# Designing a minibinder against a 2'-5' RNA ligase family protein

The surface covered here belongs to a 2'-5' RNA ligase family protein from Actinomycetes. It takes in a helical stretch rich in aromatic side chains, several strands with their neighbouring loops, and the N-terminal tail. The binder is a 64-residue miniprotein that meets it with strands, loops and a helix. Every structure described, and every gain, loss or lack of change, is a computational estimate rather than a measurement.

Target sequence: MTRPSTSAPWPGHSALVVPVPELERLVRARHEHYDPAYRSTDPRFAHAHITVLAPFIGPDDLLKADPVITHIASQTMAFDYELTRVATFPNGIIHVVPEPAGRFRELTAALSRAFPRFVPYAGIFGPGPESIVPHLTVDAVGPDVDELVVRRWVQPLMPVRARAERLQLSWYEPNACRTLRSWLLSRG

Starting binder sequence: MRRKYELIKISEDTYVLRIRRSLSEEEILRIIEEVLKKMPDFEIEEVDFDLTPFFIFIELKRRR

All mutations are in the binder. Each step is made on the running best and compared with it.

## The loop between the third and fourth strands

The first step combines leucine 29 to glutamate with threonine 52 to methionine, and the pair is predicted to be strongly beneficial. Position 29, in the helix, has no lasting contact with the target in either form. In the loop, Thr52 only grazes target Ile93 and Thr137, whereas Met52 reaches target Tyr34, Ile93, Asp139 and Ala140. Binder Arg21 and Ile32 also pick up contacts with the target's tail. A long, flexible, nonpolar side chain filling spare room is the likely explanation, although the two mutations are not tested apart. Both are carried forward in the new running best.

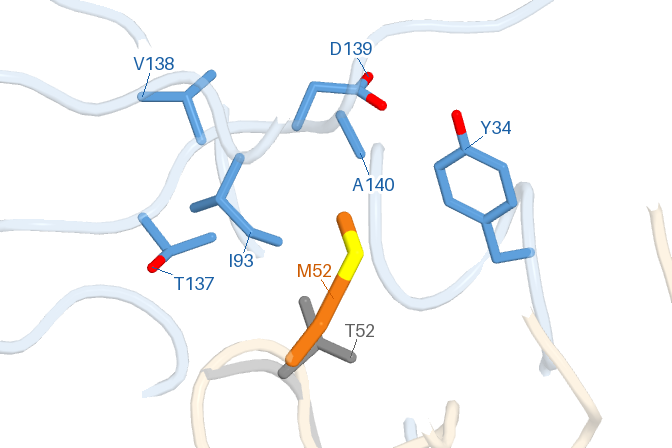
Threonine 52 to methionine, with the old side chain in gray, the new one in orange and target residues, including Tyr34, Ile93, Asp139 and Ala140, in blue. Each close-up shows one of several predicted models, with close polar atoms joined by dashes; the description keeps to bonds found in a majority of the models.

Step two, phenylalanine 54 to proline, is predicted to be neutral. Phe54 lies against target His31, Tyr34, Asp35 and Tyr38, and proline retains only His31 and Tyr38. Its neighbour Pro53 loses a backbone hydrogen bond to target His13 but gains contact with Tyr38. Such exchanges, or a stiffer loop, may offset the missing aromatic ring. Phe54 stays.

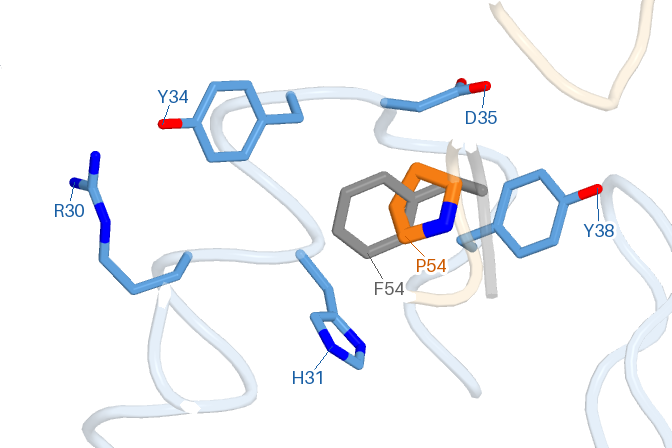
Phenylalanine 54 to proline, beside target His31, Tyr34, Asp35 and Tyr38.

## The strands and their neighbouring contacts

In step three, arginine 18 to isoleucine together with phenylalanine 49 to tyrosine is predicted to be severely deleterious. In the running best, Arg18 on the second strand hydrogen bonds to the backbone of target Val141, while Phe49 sits among Thr2, Arg3, Pro4 and Trp10 of the target's tail. Isoleucine has no side-chain hydrogen bond to offer, and tyrosine adds a hydroxyl that needs room and a partner. The variant cannot be placed reliably on the target, so its contacts cannot tell us which matters more. Neither mutation is kept.

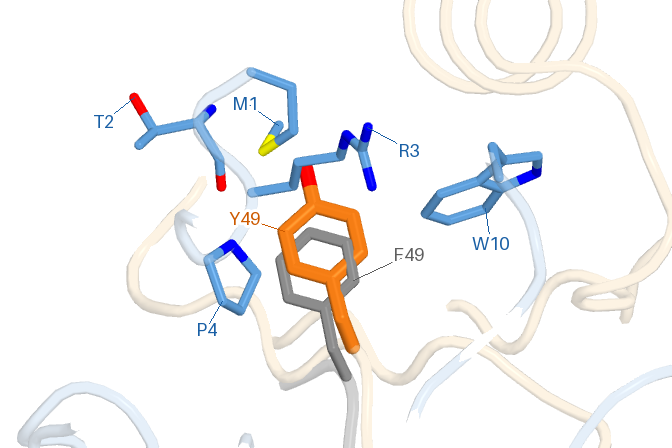
Phenylalanine 49 to tyrosine, with the variant superposed on the earlier design's pose, near target Thr2, Arg3, Pro4 and Trp10.

Step four changes valine 16 to asparagine, with a strongly deleterious predicted effect. Val16, also on the second strand, rests against target Asn91. Asparagine hydrogen bonds to that residue's backbone instead, but binder Leu51 loses its contact with target Phe89 and its backbone hydrogen bond to Thr137. Valine suits a strand much better than asparagine does, so the new bond may come at the expense of the sheet's shape. Val16 remains.

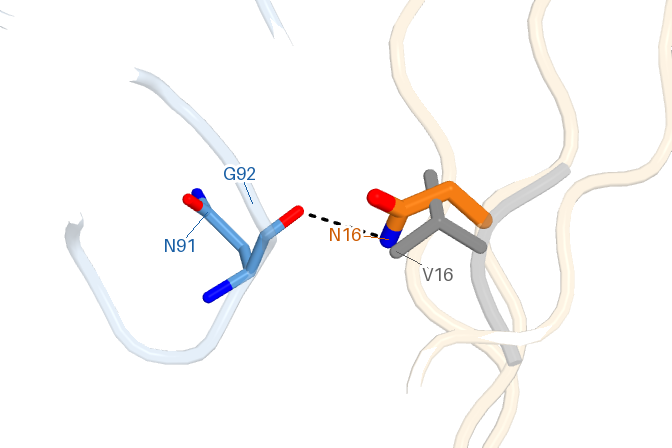
Valine 16 to asparagine, next to target Asn91 and Gly92.

Isoleucine 10 to arginine, step five, is predicted to be highly deleterious. On the first strand, Ile10 makes a nonpolar contact with target Val141, while arginine bonds to the backbone of target Asn91. Binder Ile8 also loses Val141, and Val16 loses Asn91. A hydrogen bond seems a poor exchange for this small cluster of close-fitting side chains, and the mutation is dropped.

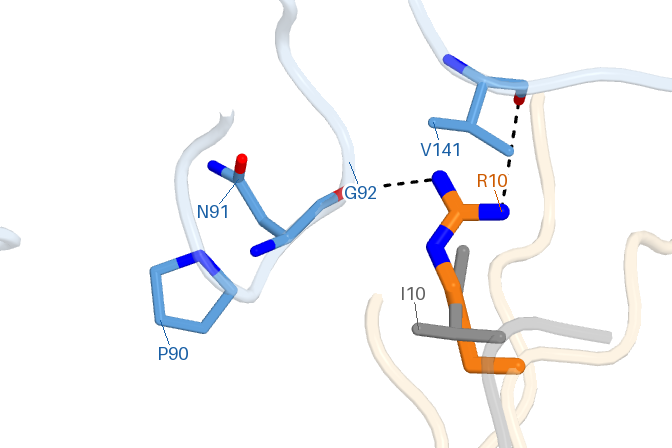
Isoleucine 10 to arginine, with target Pro90, Asn91, Gly92 and Val141.

At step six, glutamate 46 to alanine comes out neutral in the prediction. Glu46, on the third strand, leans on target Ile124, which alanine scarcely reaches. The glutamate has no salt bridge with the target to lose, and its contact apparently contributes little. The running best is unchanged.

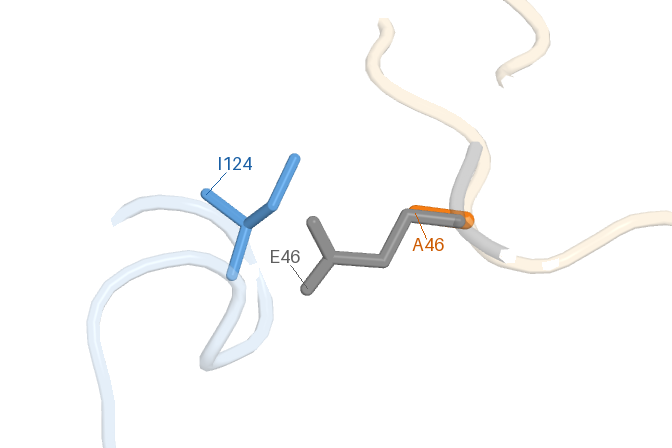
Glutamate 46 to alanine, opposite target Ile124.

## The target's N-terminal tail

Step seven pairs glutamate 25 to aspartate with isoleucine 28 to leucine, and is predicted to be strongly deleterious. In the binder's helix, Glu25 forms a salt bridge with target Arg3, and both it and Ile28 lie against target Trp10. Neither replacement holds a contact, and binder Arg21 loses its hold on target Trp10 and Pro11 as well. Aspartate preserves charge but shortens the reach, and leucine preserves size but moves the branch point. The tail therefore seems to need a precise fit, though either mutation could be responsible. Both are discarded.

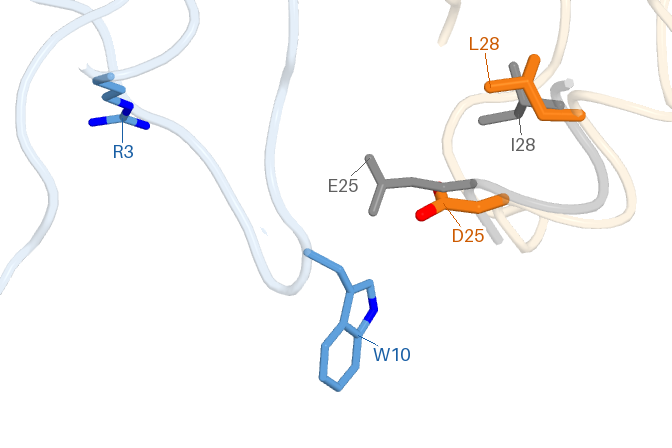
Glutamate 25 to aspartate and isoleucine 28 to leucine, facing target Arg3 and Trp10.

Step eight makes phenylalanine 49 to tyrosine on its own, and the prediction is deleterious. The ring gives up target Thr2, Arg3, Pro4 and Trp10 for a hydrogen bond to the backbone of Ser5 and a contact with Ala8. Binder Ile32 also lets go of target Met1. The hydroxyl appears to favor a different, less useful arrangement of the tail, so Phe49 stays. The loss is smaller than in step three, which suggests that replacing Arg18 adds a cost of its own there.

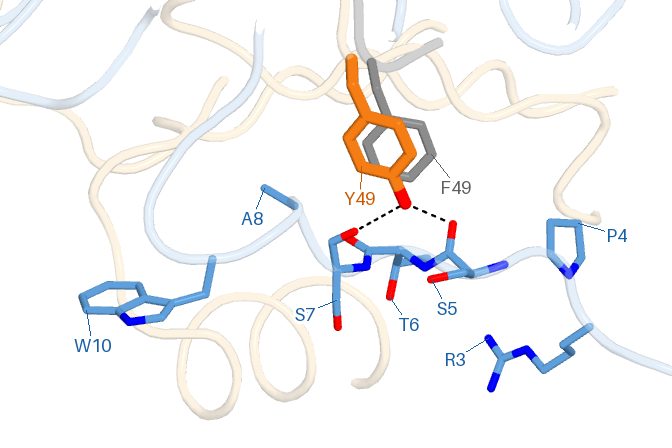
Phenylalanine 49 to tyrosine, among target Arg3, Pro4, Ser5, Ala8 and Trp10.

A strongly deleterious effect is predicted for step nine, arginine 20 to asparagine with phenylalanine 49 to valine. Arg20, on the second strand, makes a salt bridge with target Asp35 and a hydrogen bond to the backbone of Tyr34. The shorter, uncharged asparagine only brushes Asp35. Val49 loses the tail and just reaches target His13, and binder Arg21 again loses target Trp10 and Pro11. Two separate holds on the target weaken together, so the cost cannot be assigned to one, and neither mutation is retained.

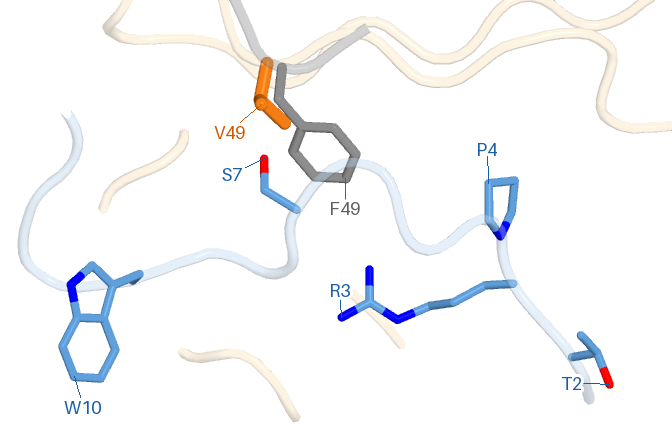
Phenylalanine 49 to valine, near target Thr2, Arg3, Pro4 and Trp10.

## The loop against the target's strands

Leucine 51 to aspartate, in step ten, is predicted to be beneficial. Leu51 contacts target Phe89, Ile93, Tyr121, Phe125 and His135, and its backbone hydrogen bonds to Thr137. Aspartate gives up Phe89, Tyr121 and Phe125, but stays against Ile93 and hydrogen bonds to both His135 and Thr137. Binder Phe57 and Glu59 also gain contact with target Asn91. Despite its aromatic surroundings, this site offers polar partners, and satisfying them plausibly outweighs the lost nonpolar contact. Asp51 joins Glu29 and Met52 in the running best.

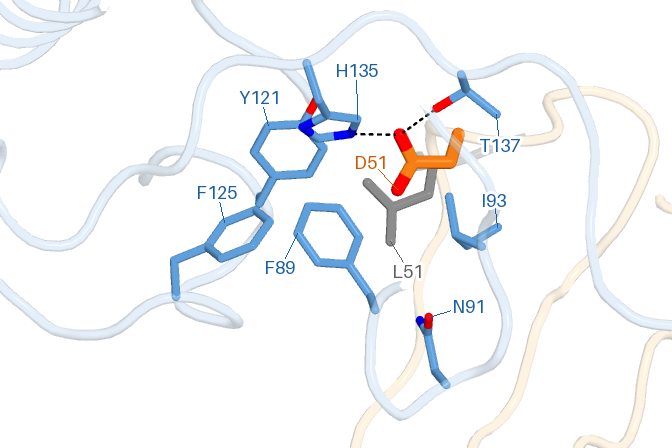
Leucine 51 to aspartate, surrounded by target Phe89, Ile93, Tyr121, Phe125, His135 and Thr137.

Next door, step eleven makes aspartate 50 to valine, a mutation predicted to be neutral. Both side chains rest against target Ala54 and Tyr121, which suggests that this contact needs no charge. Binder Glu46 and Asp48 gain hydrogen bonds to target Asn91, while Phe57 loses that residue and Arg21 loses a backbone bond to target Trp10. Asp50 is kept.

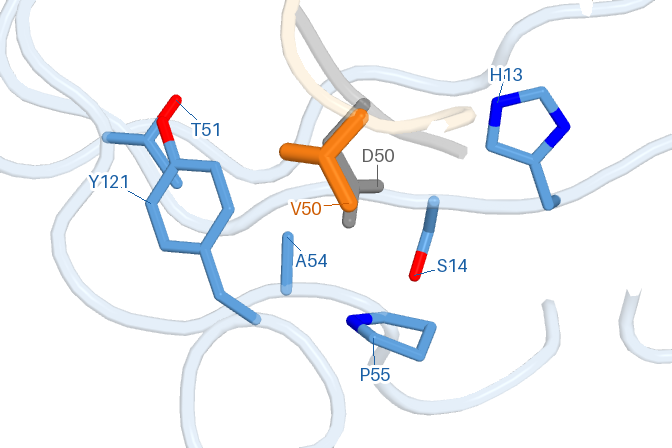
Aspartate 50 to valine, beside target Ala54, Pro55 and Tyr121.

Step twelve, methionine 52 to histidine with phenylalanine 54 to tryptophan, is predicted to be very deleterious. His52 loses the methionine's contacts with target Tyr34, Ile93, Asp139 and Ala140, and only skims Thr137. Trp54 keeps all of the phenylalanine's partners and adds target Arg30, although binder Pro53 loses target His31. The rigid, polar histidine is the more obvious suspect, but crowding by tryptophan cannot be excluded. Neither goes forward.

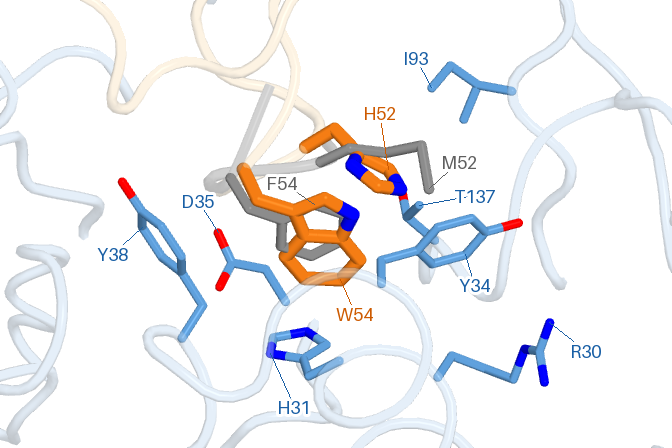
Methionine 52 to histidine and phenylalanine 54 to tryptophan, with target Arg30, His31, Tyr34, Tyr38, Ile93 and Thr137.

## The rim of the interface and the turn of the loop

The prediction for step thirteen, isoleucine 32 to valine, is neutral. In the current running best, this helix residue makes only a glancing contact with target Met1, and valine makes no persistent one. The very tip of the tail probably offers little to hold. Ile32 stays.

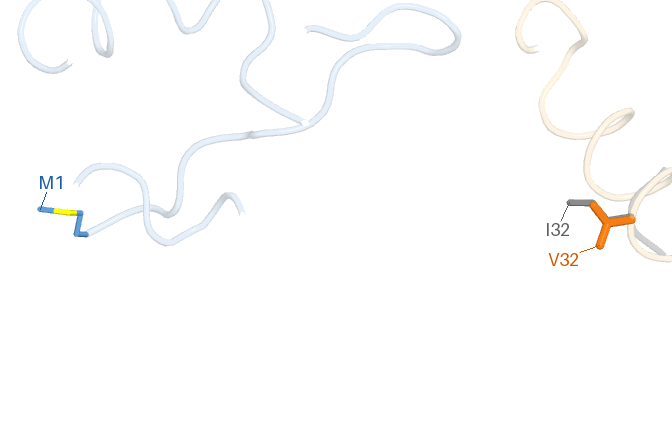
Isoleucine 32 to valine, near target Met1.

Proline 53 to glycine, step fourteen, is predicted to be strongly deleterious. Pro53 fits against target His31 and Tyr172, and its backbone hydrogen bonds to His13. Glycine has only faint contact with target His13, Tyr38 and Tyr172. The whole binder shifts, and the salt bridge from its Glu25 to target Arg3 is lost. Proline probably both fills this space and fixes the shape of the loop, which glycine cannot do. Pro53 is retained.

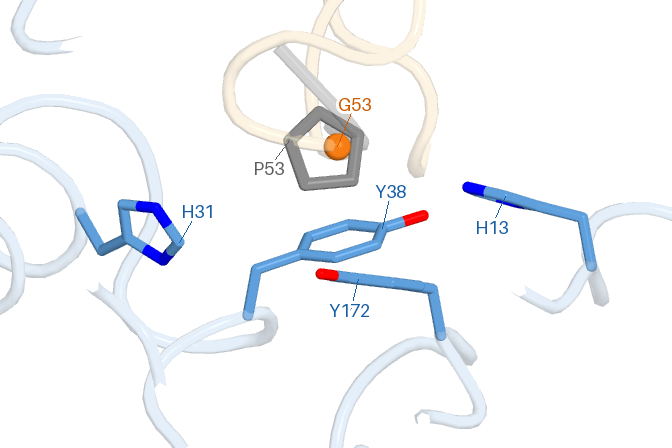
Proline 53 to glycine, among target His13, His31, Tyr38 and Tyr172.

In step fifteen, isoleucine 8 to tryptophan and phenylalanine 54 to isoleucine are together predicted to be deleterious. On the first strand, Trp8 adds target Val141 to the existing contacts with Gly142 and Pro143, and Ile54 touches the same residues as Phe54. These local contacts do not explain the loss. Elsewhere, binder Arg20 loses its salt bridge with target Asp35 and Met52 loses Ala140, which may contribute, although other contacts form. Both mutations are set aside.

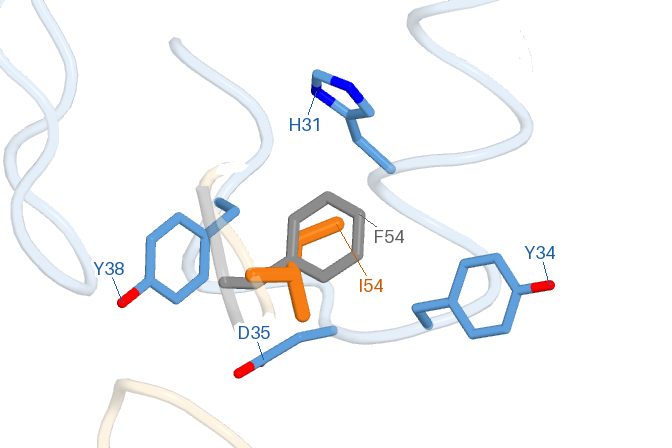
Phenylalanine 54 to isoleucine, against target His31, Tyr34, Asp35 and Tyr38.

Step sixteen, glutamate 46 to arginine, is predicted to be neutral. Arginine lies against target Ile124 just as glutamate does. Taken with the alanine result, this suggests that neither charge nor length matters much here. Glu46 stays.

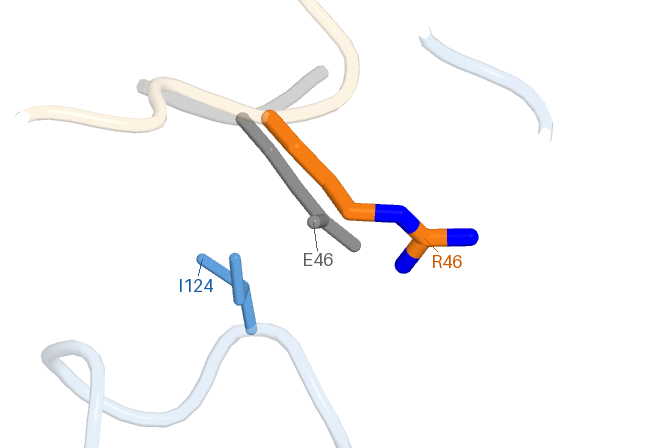
Glutamate 46 to arginine, alongside target Ile124.

## What this target wants from a binder

The best design overall is the one from step ten, carrying leucine 29 to glutamate, leucine 51 to aspartate and threonine 52 to methionine. It is predicted to be far better than the start, and its interface is modelled with confidence.

Final binder sequence: MRRKYELIKISEDTYVLRIRRSLSEEEIERIIEEVLKKMPDFEIEEVDFDDMPFFIFIELKRRR

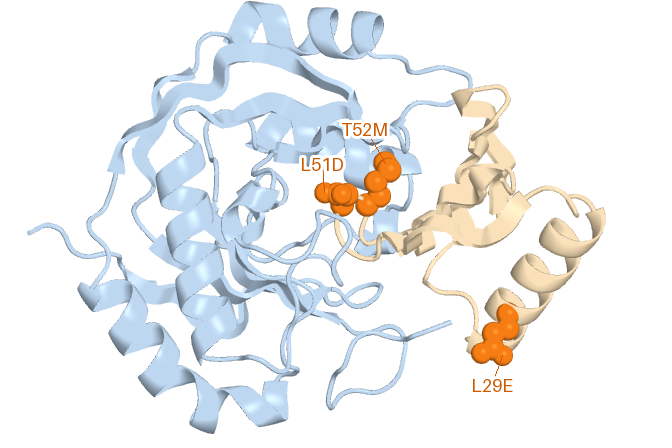
The final complex, with the target in pale blue, the binder in pale orange and the side chains that differ from the start as orange spheres.

The predictions favor an interface built around binder positions 51 to 53. Position 51 does best with aspartate hydrogen bonding to target His135 and Thr137, and position 53 with proline against target His31 and Tyr172. At position 52, the flexible, nonpolar methionine reaching target Tyr34, Ile93 and Ala140 is favored, although it is never tested alone.

Around this loop, they favor branched, nonpolar residues at binder positions 10 and 16, facing target Val141 and Asn91, and phenylalanine at 49 against the target's tail. On the evidence of paired mutations, it also seems wise to keep binder Arg18, Arg20 for target Asp35, and Glu25 and Ile28 for target Arg3 and Trp10. Binder positions 32, 46 and 50 tolerate the replacements tried, and 54 accepts proline.

The predictions argue against loosening the loop with glycine, shortening the side chains that form salt bridges, and trading nonpolar contacts at positions 10, 16 or 49 for a hydrogen bond to the target's backbone. The polar replacement they do reward on its own is the one that engages target His135 and Thr137.